# Minibinder design against a Sporichthya nuclear transport factor 2 family protein

The target was a nuclear transport factor 2 family protein from Sporichthya, possibly a single domain of it. All structures and outcomes here were computational predictions, untested by experiment.

Target sequence: MSEKVRADITEALHRYCRGIDRMDADLIRSVYHSDGYDDHGDVFRGSVEDYITWVLNVLAERFDSTMHTLTNITIEQDGGVAHVESYLIAYHVTKGGGSLKVFGARYVDRFEDRPGAGWRIAHRTLVSEWQTEQTGFVATPPGTAPAARDRTDPSYRRD

Starting design: MSKYEKAYRKIMKEFRKYLKKKGKLGKVSSVEYSKDLMNFMDDELEKSTDPLLKEVLFFLFLI

Co-folded model of the target and the binder:
């Protein structure tokens, strides 16, 4: 596997996390092939466009903020196909800031390299490992640049 | 099978019965299915005083 292929797939994985955490539909869409499939288990299985619709509705309705972090990325390339596993720890602040929910999970992905699109997800399976909930944390401390789940977030600035 | 997993499977079975009774089982988009599931679970969470069921349903929406 070339370093470019590894870098392209890794960047796509991180771009997905940014897209989810910033609620940026275009970023999320950019990580999947247009005919891609997302399997989040019983709560959602379907096309990329349906997934984007569903996940953004859930994020808007139930959570004030999220942070998706990936580690332990392994990539097994076979020509124009790559089997990719990544470990996820995702943090979800419930709406109103009442609790912090933490997911331990894995993404099991089939990436495909396609003309004009490059390496993108063709099929994603979420595999849950554990989950927990905490109270007694401090939601959104004051005094720093405000986070936003839209284009006003500082990460979109190109001064 | 854990008590947690048994409780989850029971509530999912009730949801599928609910959809079948409404004529919707296997007949709706993924988005509509997921919306119906979440609404069903919200209703069950509101009705229940069972701590195990509350734990199961509460964590379901952390995805």
């Amino acid at each position: 596997m070339s370093e470019k292929v590894r870098a392209d797939i890794t960047e796509a994985l991180h771009r997905y996390c940014r897209g989810i955490d910033r609620m940026d539909a275009d970023l999320i869409r950019s990580v999947y092939h247009s005919d891609g499939y997302d399997d989040h288990g019983d709560v959602f299985r379907g096309s990329v466009e349906d997934y984007i619709t569903w996940v953004l509705n859930v994020l808007a309705e139930r959570f004030d903020s999220t942070m998706h972090t990936l580690t332990n990325i392994t990539i097994e390339q076979d020509g124009g196909v790559a089997h990719v596993e990544s470990y996820l720890i995702a943090y979800h602040v419930t709406k109103g800031g009442g609790s912090l929910k933490v997911f331990g999970a894995r993404y099991v992905d089939r990436f495909e390299d396609r003309p004009g699109a490059g390496w993108r997800i063709a099929h994603r399976t979420l595999v849950s490992e554990w989950q927990t909930e905490q109270t007694g944390f401090v939601a959104t401390p004051p005094g720093t640049a405000p986070a936003a789940r839209d284009r006003t977030d500082p990460s979109y600035r190109r001064d | 099978m854990s008590k947690y997993e048994k409780a989850y499977r029971k509530i999912m079975k009730e949801f599928r019965k609910y959809l079948k009774k409404k004529g919707k089982l296997g007949k709706v988009s993924s988005v509509e299915y997921s919306k119906d599931l979440m609404n069903f679970m919200d209703d069950e969470l509101e009705k229940s005083t069972d701590p195990l069921l509350k734990e199961v349903l509460f964590f379901l929406f952390l995805i």

The 63-residue binder met the target with three helices and a short tail. In helix 1, Tyr8 and Met12 contacted target Asp42. Helix 2 laid Ser30, Val31, Ser34, Leu37 and Met38 across target Val43, Phe44 and the helical face from Asp50 to Arg62, while the binder's own Asp42 formed a salt bridge with target Arg62. Binder residues 58 to 62 reached target Val43, Arg62, Lys101, Phe103, Gln131 and Glu133, and the terminal Ile63 rested on target Trp54.

Each mutant was made from the best design so far, called the parent.

## 1. Asp42Gln, Ile63Trp

Relative to the parent, Asp42Gln with Ile63Trp seemed to disfavor predicted complex formation. The mutant could not be placed reliably on the target. Glutamine lacked the charge that had paired with target Arg62, and tryptophan may have been too bulky beside target Trp54, but the two effects were not separated.

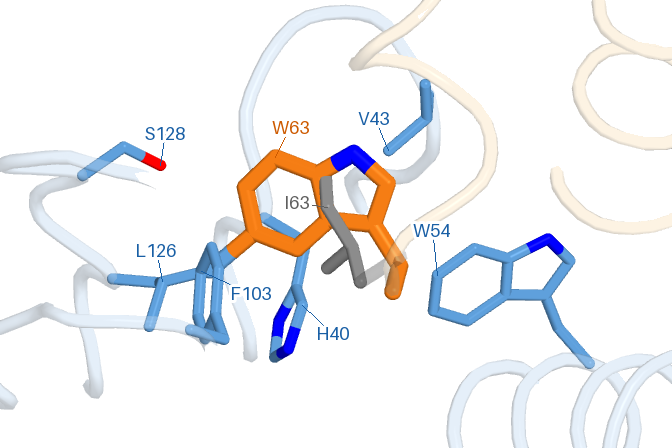
Ile63Trp, with the old side chain in gray, the new in orange, and target residues including Val43, Trp54 and Phe103 in blue. The close-ups each come from a single predicted structure, whose polar contacts are dashed; the description keeps to bonds found in a majority of the models.

## 2. Tyr8Phe, Phe58His, Phe61Ala, Ile63Leu

In the Tyr8Phe, Phe58His, Phe61Ala and Ile63Leu mutant, modelled binding was weaker than in the parent. His58 gained hydrogen bonds to target Lys101 and Glu133, but Phe8 lost the one to target Asp42. Ala61 hardly reached target Arg62, and Leu63 sat loosely, without the backbone hydrogen bond to target His92. These losses probably outweighed the gain.

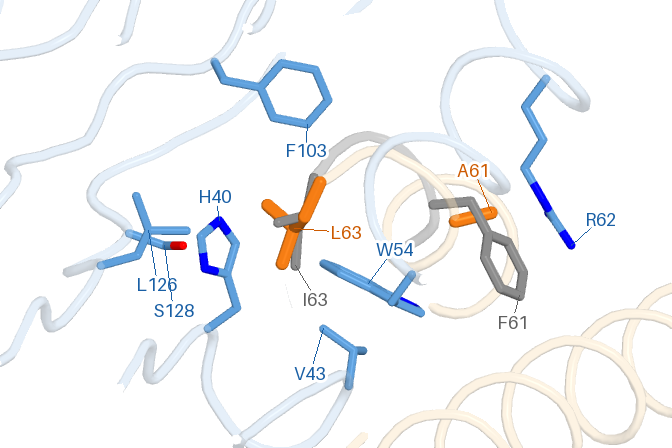
Ile63Leu and Phe61Ala near target Val43, Trp54, Arg62 and Phe103.

## 3. Leu37Lys, Phe61Ala

The binder was changed by Leu37Lys and Phe61Ala, and a severe impairment of predicted binding followed. No dependable arrangement of the complex emerged. Lysine put a charge where leucine had covered the nonpolar target Val43, and alanine removed the ring beside target Arg62. Either could have been costly.

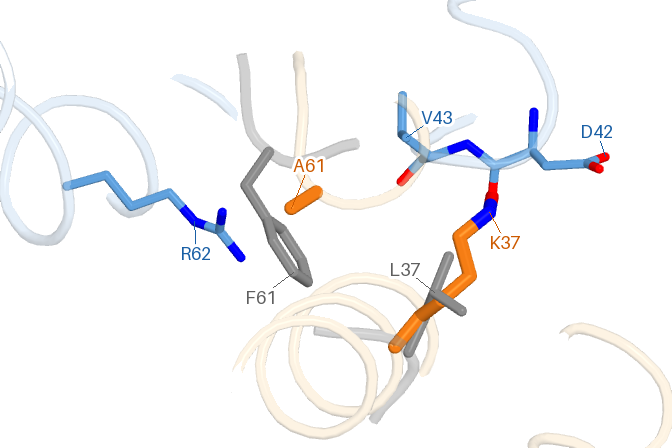
Leu37Lys and Phe61Ala with target Asp42, Val43 and Arg62.

## 4. Ser30Pro, Phe58Ser

Here Ser30Pro and Phe58Ser raised predicted binding, and both were carried forward. Pro30 stayed against target Phe44 but lost serine's hydrogen bond to the backbone of target Arg45. Ser58 only grazed target Lys101, whereas phenylalanine had lain against both it and target Glu133. The contacts did not explain the gain, though proline may have stiffened the start of helix 2.

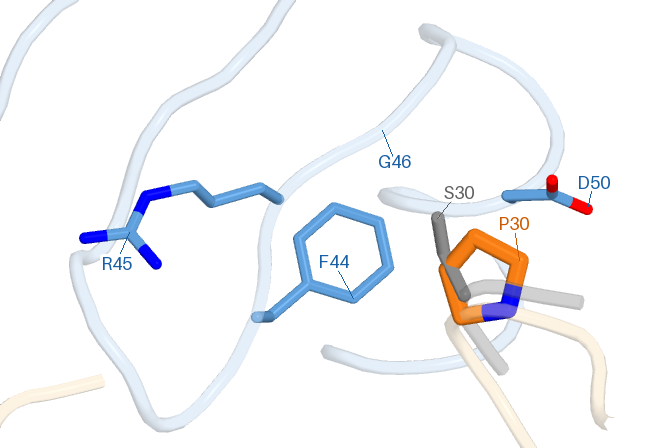
Ser30Pro beside target Phe44, Arg45, Gly46 and Asp50.

## 5. Leu60Ala, Ile63Val

Relative to the parent, Leu60Ala with Ile63Val seemed to leave modelled complex formation unaffected, and the pair was not kept. Leu60 had offered little contact to lose. Val63 no longer packed against target Phe63 or His92, but retained target Trp54, Val55, Val58 and Leu59, plus backbone hydrogen bonds to target His68 and His92. The smaller branched side chain apparently sufficed.

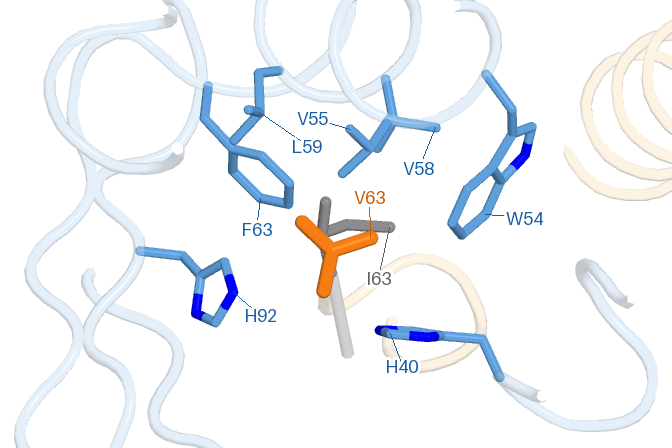
Ile63Val among target Trp54, Val55, Val58, Leu59 and His92.

## 6. Val31Tyr, Leu37Met, Asp42Glu, Ile63Gln

In the Val31Tyr, Leu37Met, Asp42Glu and Ile63Gln mutant, computed binding was far weaker than in the parent. Its position on the target was uncertain. Polar glutamine probably suited the hydrophobic pocket around target Trp54 poorly, although extra bulk near target Thr53 or a longer partner for target Arg62 could also have hurt.

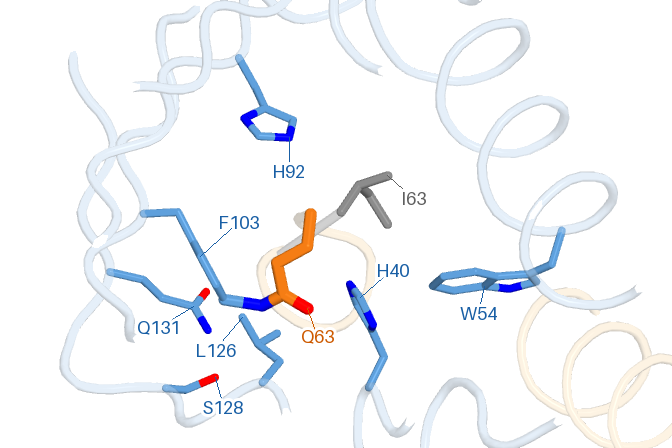
Ile63Gln with target His40, Trp54, His92 and Phe103.

## 7. Leu37Met, Met38Arg, Phe61Gln, Leu62Ile

The changes were Leu37Met, Met38Arg, Phe61Gln and Leu62Ile. Predicted binding was greatly impaired, and no trustworthy pose remained. The parent's side chains had covered a largely nonpolar surface including target Val43, Val58 and Phe103. Arginine and glutamine plausibly matched it less well, with Arg38 also risking repulsion from target Arg62.

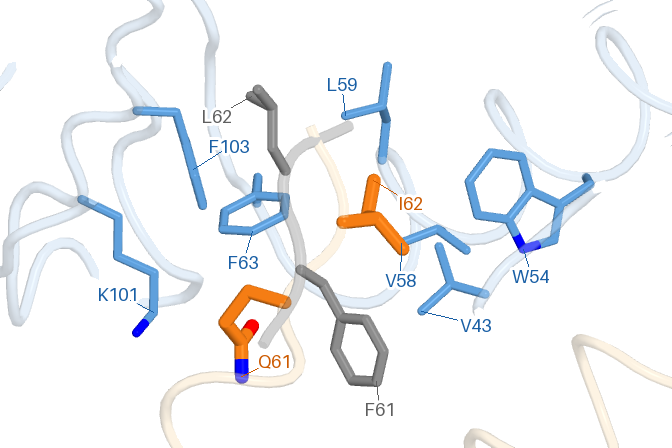
Leu62Ile and Phe61Gln near target Val43, Val58, Phe63 and Phe103.

## 8. Tyr8Trp, Ser34Leu, Met38Leu, Leu60Phe

Here Tyr8Trp, Ser34Leu, Met38Leu and Leu60Phe lowered predicted binding. Trp8 preserved the hydrogen bond to target Asp42, and Phe60 spread over the target strands around Phe103 and Gln131. However, Leu34 gave up hydrogen bonds to target Val43 and Trp54, and Leu38 lost target Val43 and Val58. A poorer fit along helix 2 may have outweighed the added packing.

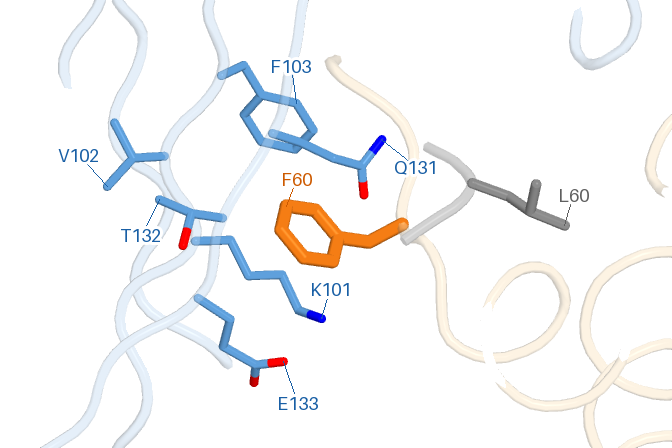
Leu60Phe with target Lys101, Phe103, Gln131, Thr132 and Glu133.

## 9. Met38Arg, Ile63Val

Compared with the parent, Met38Arg with Ile63Val seemed to disfavor computed complex formation. Val63 kept its backbone hydrogen bonds and much of its packing. Arg38 gained a salt bridge to target Glu61 but lost methionine's contacts with target Val43 and Arg62. Since valine had appeared tolerable in mutant 5, arginine was the likelier cause.

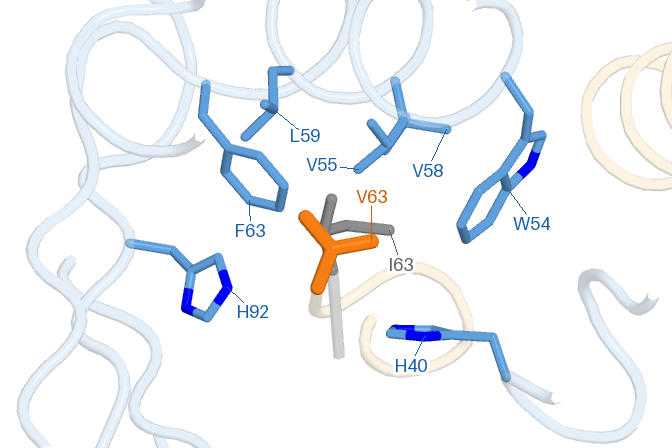
Ile63Val beside target Trp54, Val55, Leu59 and His92.

## 10. Ala7Lys, Ser34Gly, Phe61Trp, Ile63Val

In the Ala7Lys, Ser34Gly, Phe61Trp and Ile63Val mutant, predicted binding was far stronger than in the parent, and all four changes were carried forward. Where Phe61 had touched target Val43, Trp61 lay against target Val58, Arg62 and Phe63. Gly34 lost serine's hydrogen bonds and only brushed target Trp54, Val63 held its pocket, and Lys7 made no lasting contact.

Elsewhere, binder Tyr4 gained a hydrogen bond to target Gln131, and binder Tyr33 gained one to the backbone of target Asp42. The larger ring may have anchored the tail while glycine let helix 2 settle, but no change could be credited alone.

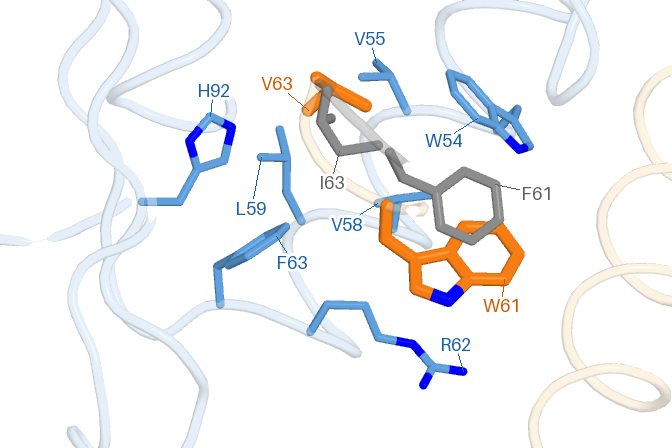
Ile63Val and Phe61Trp with target Trp54, Val58, Arg62, Phe63 and His92.

## 11. Phe59Asn, Leu60Phe, Trp61Asp, Leu62His

The new parent was changed by Phe59Asn, Leu60Phe, Trp61Asp and Leu62His, and modelled binding was impaired. Asp61 formed salt bridges with target Arg62 and Lys101, and Phe60 stayed on target Val43. Asn59, however, retained only target Gln131, and His62 lost target Phe63, His92 and Lys101. New polar bonds apparently could not replace broad hydrophobic coverage.

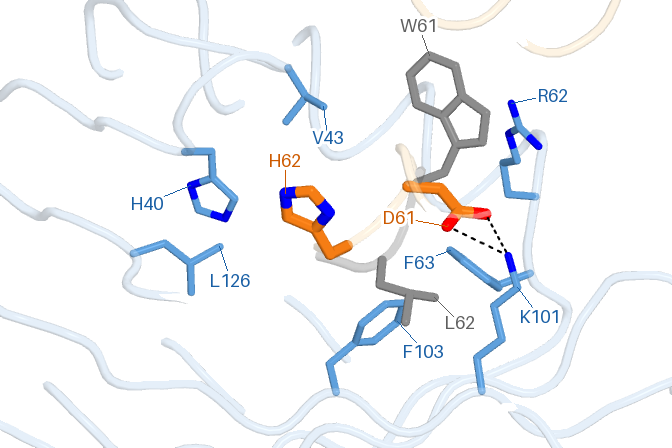
Leu62His and Trp61Asp near target Val43, Arg62, Phe63, Lys101 and Phe103.

## 12. Tyr4Phe, Tyr8Ser, Gly34Trp, Leu37Tyr

Here Tyr4Phe, Tyr8Ser, Gly34Trp and Leu37Tyr sharply lowered computed binding. Helix 1 lost its hydrogen bonds to target Gln131 and Asp42. Trp34 and Tyr37 found packing around target Val43, but Pro30 left target Phe44 and Arg45, and Val31 left target Thr53. The added bulk may have pried up the start of helix 2.

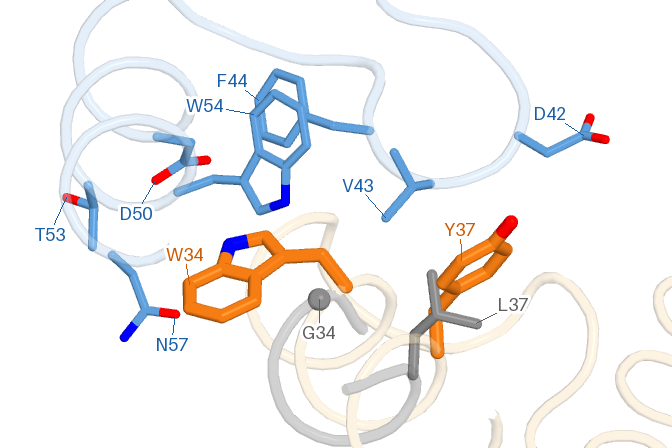
Gly34Trp and Leu37Tyr with target Asp42, Val43, Phe44, Thr53 and Trp54.

## 13. Met38Asn, Ser58Tyr, Phe59Asn, Leu62Ile

Relative to the parent, Met38Asn, Ser58Tyr, Phe59Asn and Leu62Ile seemed to strongly disfavor predicted complex formation. Asn38 exchanged packing for hydrogen bonds to target Glu61 and Arg62. Tyr58 and Asn59 bonded to target Lys101, but Asn59 lost target Thr132 and Glu133, and Ile62 lost target Phe63, His92 and Lys101. Reduced nonpolar contact was again a plausible cause.

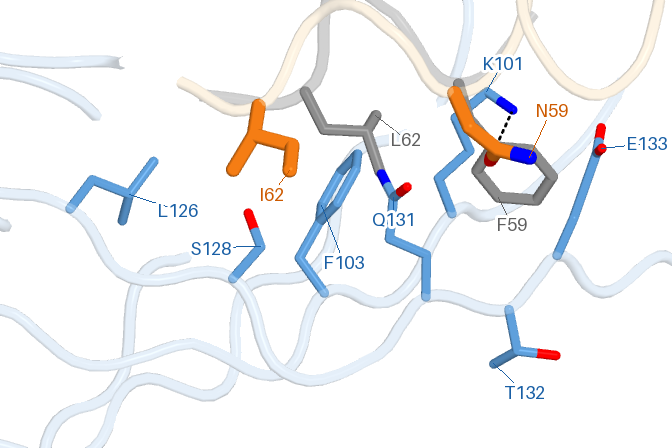
Leu62Ile and Phe59Asn beside target Lys101, Phe103, Leu126 and Gln131.

## 14. Asp42Trp, Phe59Gln

In the Asp42Trp and Phe59Gln mutant, expected binding was much weaker than in the parent. The binder shifted on the target. Trp42 leaned on target Arg62 without the former salt bridge, and Gln59 held only target Gln131, where phenylalanine had also covered target Lys101, Thr132 and Glu133. Both losses may have mattered.

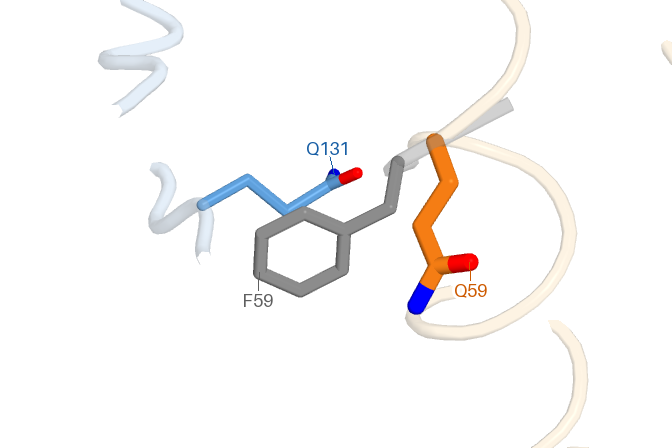
Phe59Gln beside target Gln131, with the old binder overlaid on the new pose.

## 15. Lys35Asp, Leu60Met

The binder was changed by Lys35Asp and Leu60Met, with no net effect on predicted binding, so the parent stayed. In a shifted pose, Met60 traded target Val43 for target Phe63, Lys101 and Phe103. That gain may have been offset by Asp35 approaching the like-charged target Glu61, and by lost hydrogen bonds from binder Tyr4 and Tyr33.

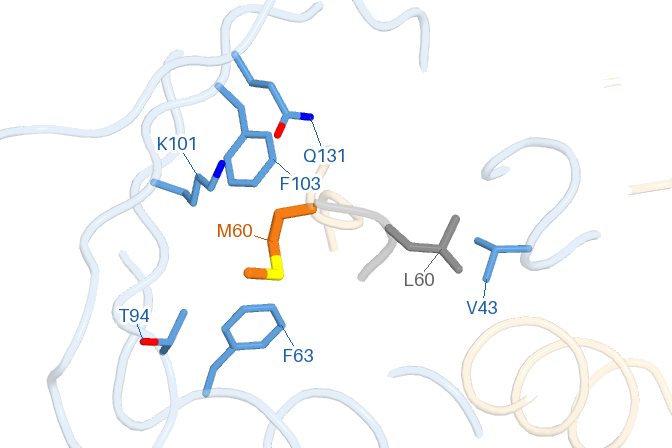
Leu60Met with target Val43, Phe63, Lys101, Phe103 and Gln131.

## 16. Glu5Gln, Arg16Lys, Asn39Lys, Leu57Ile

Here Glu5Gln, Arg16Lys, Asn39Lys and Leu57Ile raised modelled binding, and the mutant became the parent. None of these positions touched the target steadily before or after, and Leu60 lost its contact with target Val43, so the contacts offered no explanation. An effect on the binder's fold or net charge was possible.

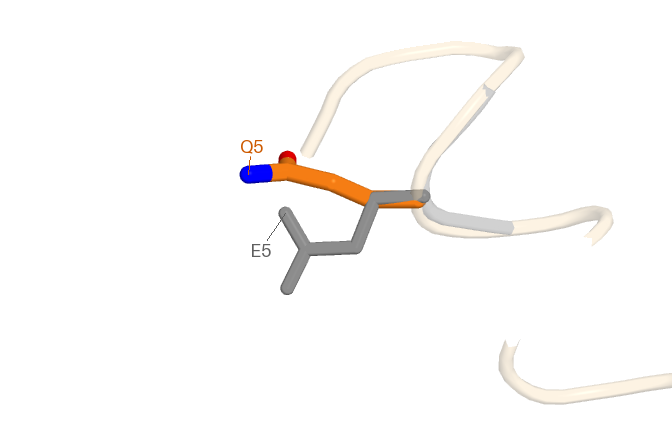
Glu5Gln, with no target residue near enough to be drawn.

## 17. Tyr8Asp, Val31His, Asp42Glu, Leu62Trp

Compared with the parent, Tyr8Asp, Val31His, Asp42Glu and Leu62Trp seemed to heavily disfavor computed complex formation. The binder found no reliable placement. Asp8 may have repelled target Asp42, tyrosine's former partner, while His31 and Trp62 may have crowded the sites beside target Thr53 and Phe103.

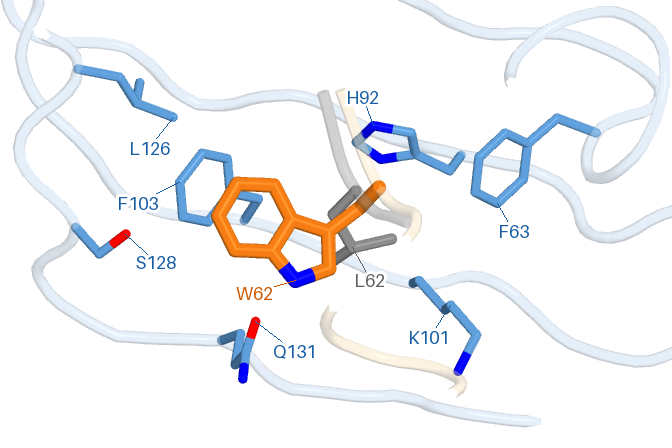
Leu62Trp among target Phe63, His92, Lys101 and Phe103.

## 18. Met12Glu, Tyr33Phe, Leu37Phe, Leu62Phe

In the Met12Glu, Tyr33Phe, Leu37Phe and Leu62Phe mutant, predicted binding was far weaker than in the parent. Glu12 brought a negative charge near target Asp42, and Phe33 lacked the hydroxyl that had bonded to that residue's backbone. Phe37 stayed on target Val43, while Phe62 moved from target Phe63, His92 and Lys101 toward target Leu88, Ala105 and Leu126. Repulsion, the missing bond and the rearranged tail could each have contributed.

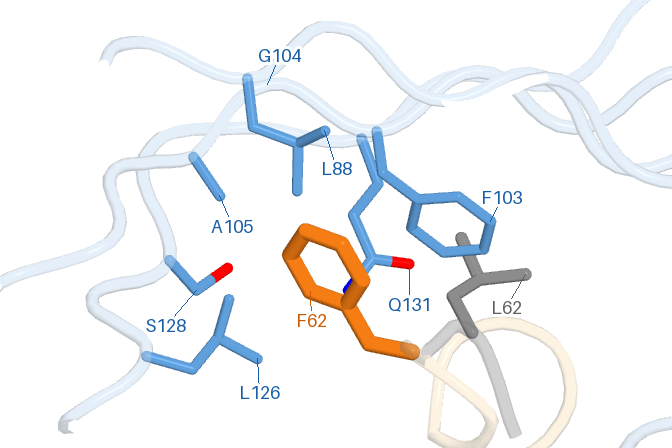
Leu62Phe with target Leu88, Phe103, Ala105 and Leu126.

## The final design and what the target wants

Mutant 16 was the best overall, with a confidently modelled interface and far better predicted binding than the start. It carried Glu5Gln, Ala7Lys, Arg16Lys, Ser30Pro, Ser34Gly, Asn39Lys, Leu57Ile, Phe58Ser, Phe61Trp and Ile63Val.

Final design: MSKYQKKYRKIMKEFKKYLKKKGKLGKVSPVEYGKDLMKFMDDELEKSTDPLLKEVISFLWLV

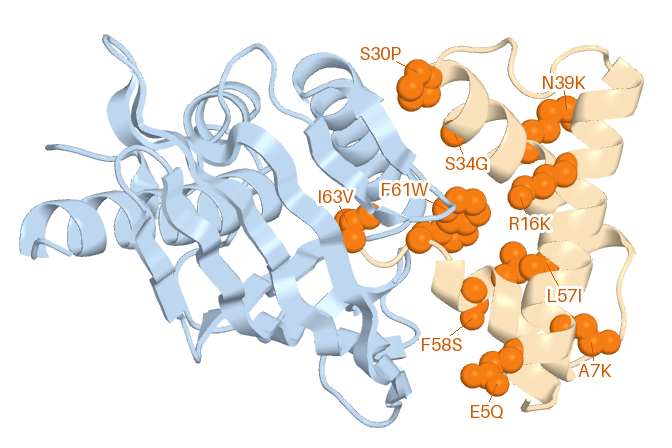
The final complex, with the target pale blue, the binder pale orange, and side chains that differ from the start as orange spheres.

The predictions favored a hydrophobic end to the binder: aromatic Phe59 over the target strands at Lys101 and Gln131, Trp61 against target Arg62 and Phe63, and Leu62 beside target Phe103. Position 63 suited valine or isoleucine near target Trp54, with its backbone bonded to target His68 and His92. Position 60 appeared more tolerant.

Along helix 2, they favored proline at 30 on target Phe44, compact valine at 31, glycine at 34, leucine at 37 on target Val43, and flexible methionine at 38 across target Val58 and Arg62. Polar anchors completed the interface: binder Asp42 paired with target Arg62, Tyr4 bonded to target Gln131, and Tyr8 and Tyr33 bonded to target Asp42.

Because changes came in groups, each preference remained an inference. On that evidence, the predictions favored avoiding acidic residues near target Asp42, bulky replacements at binder positions 31, 34, 62 and 63, and polar substitutes for the hydrophobic anchors, even when these added hydrogen bonds or salt bridges.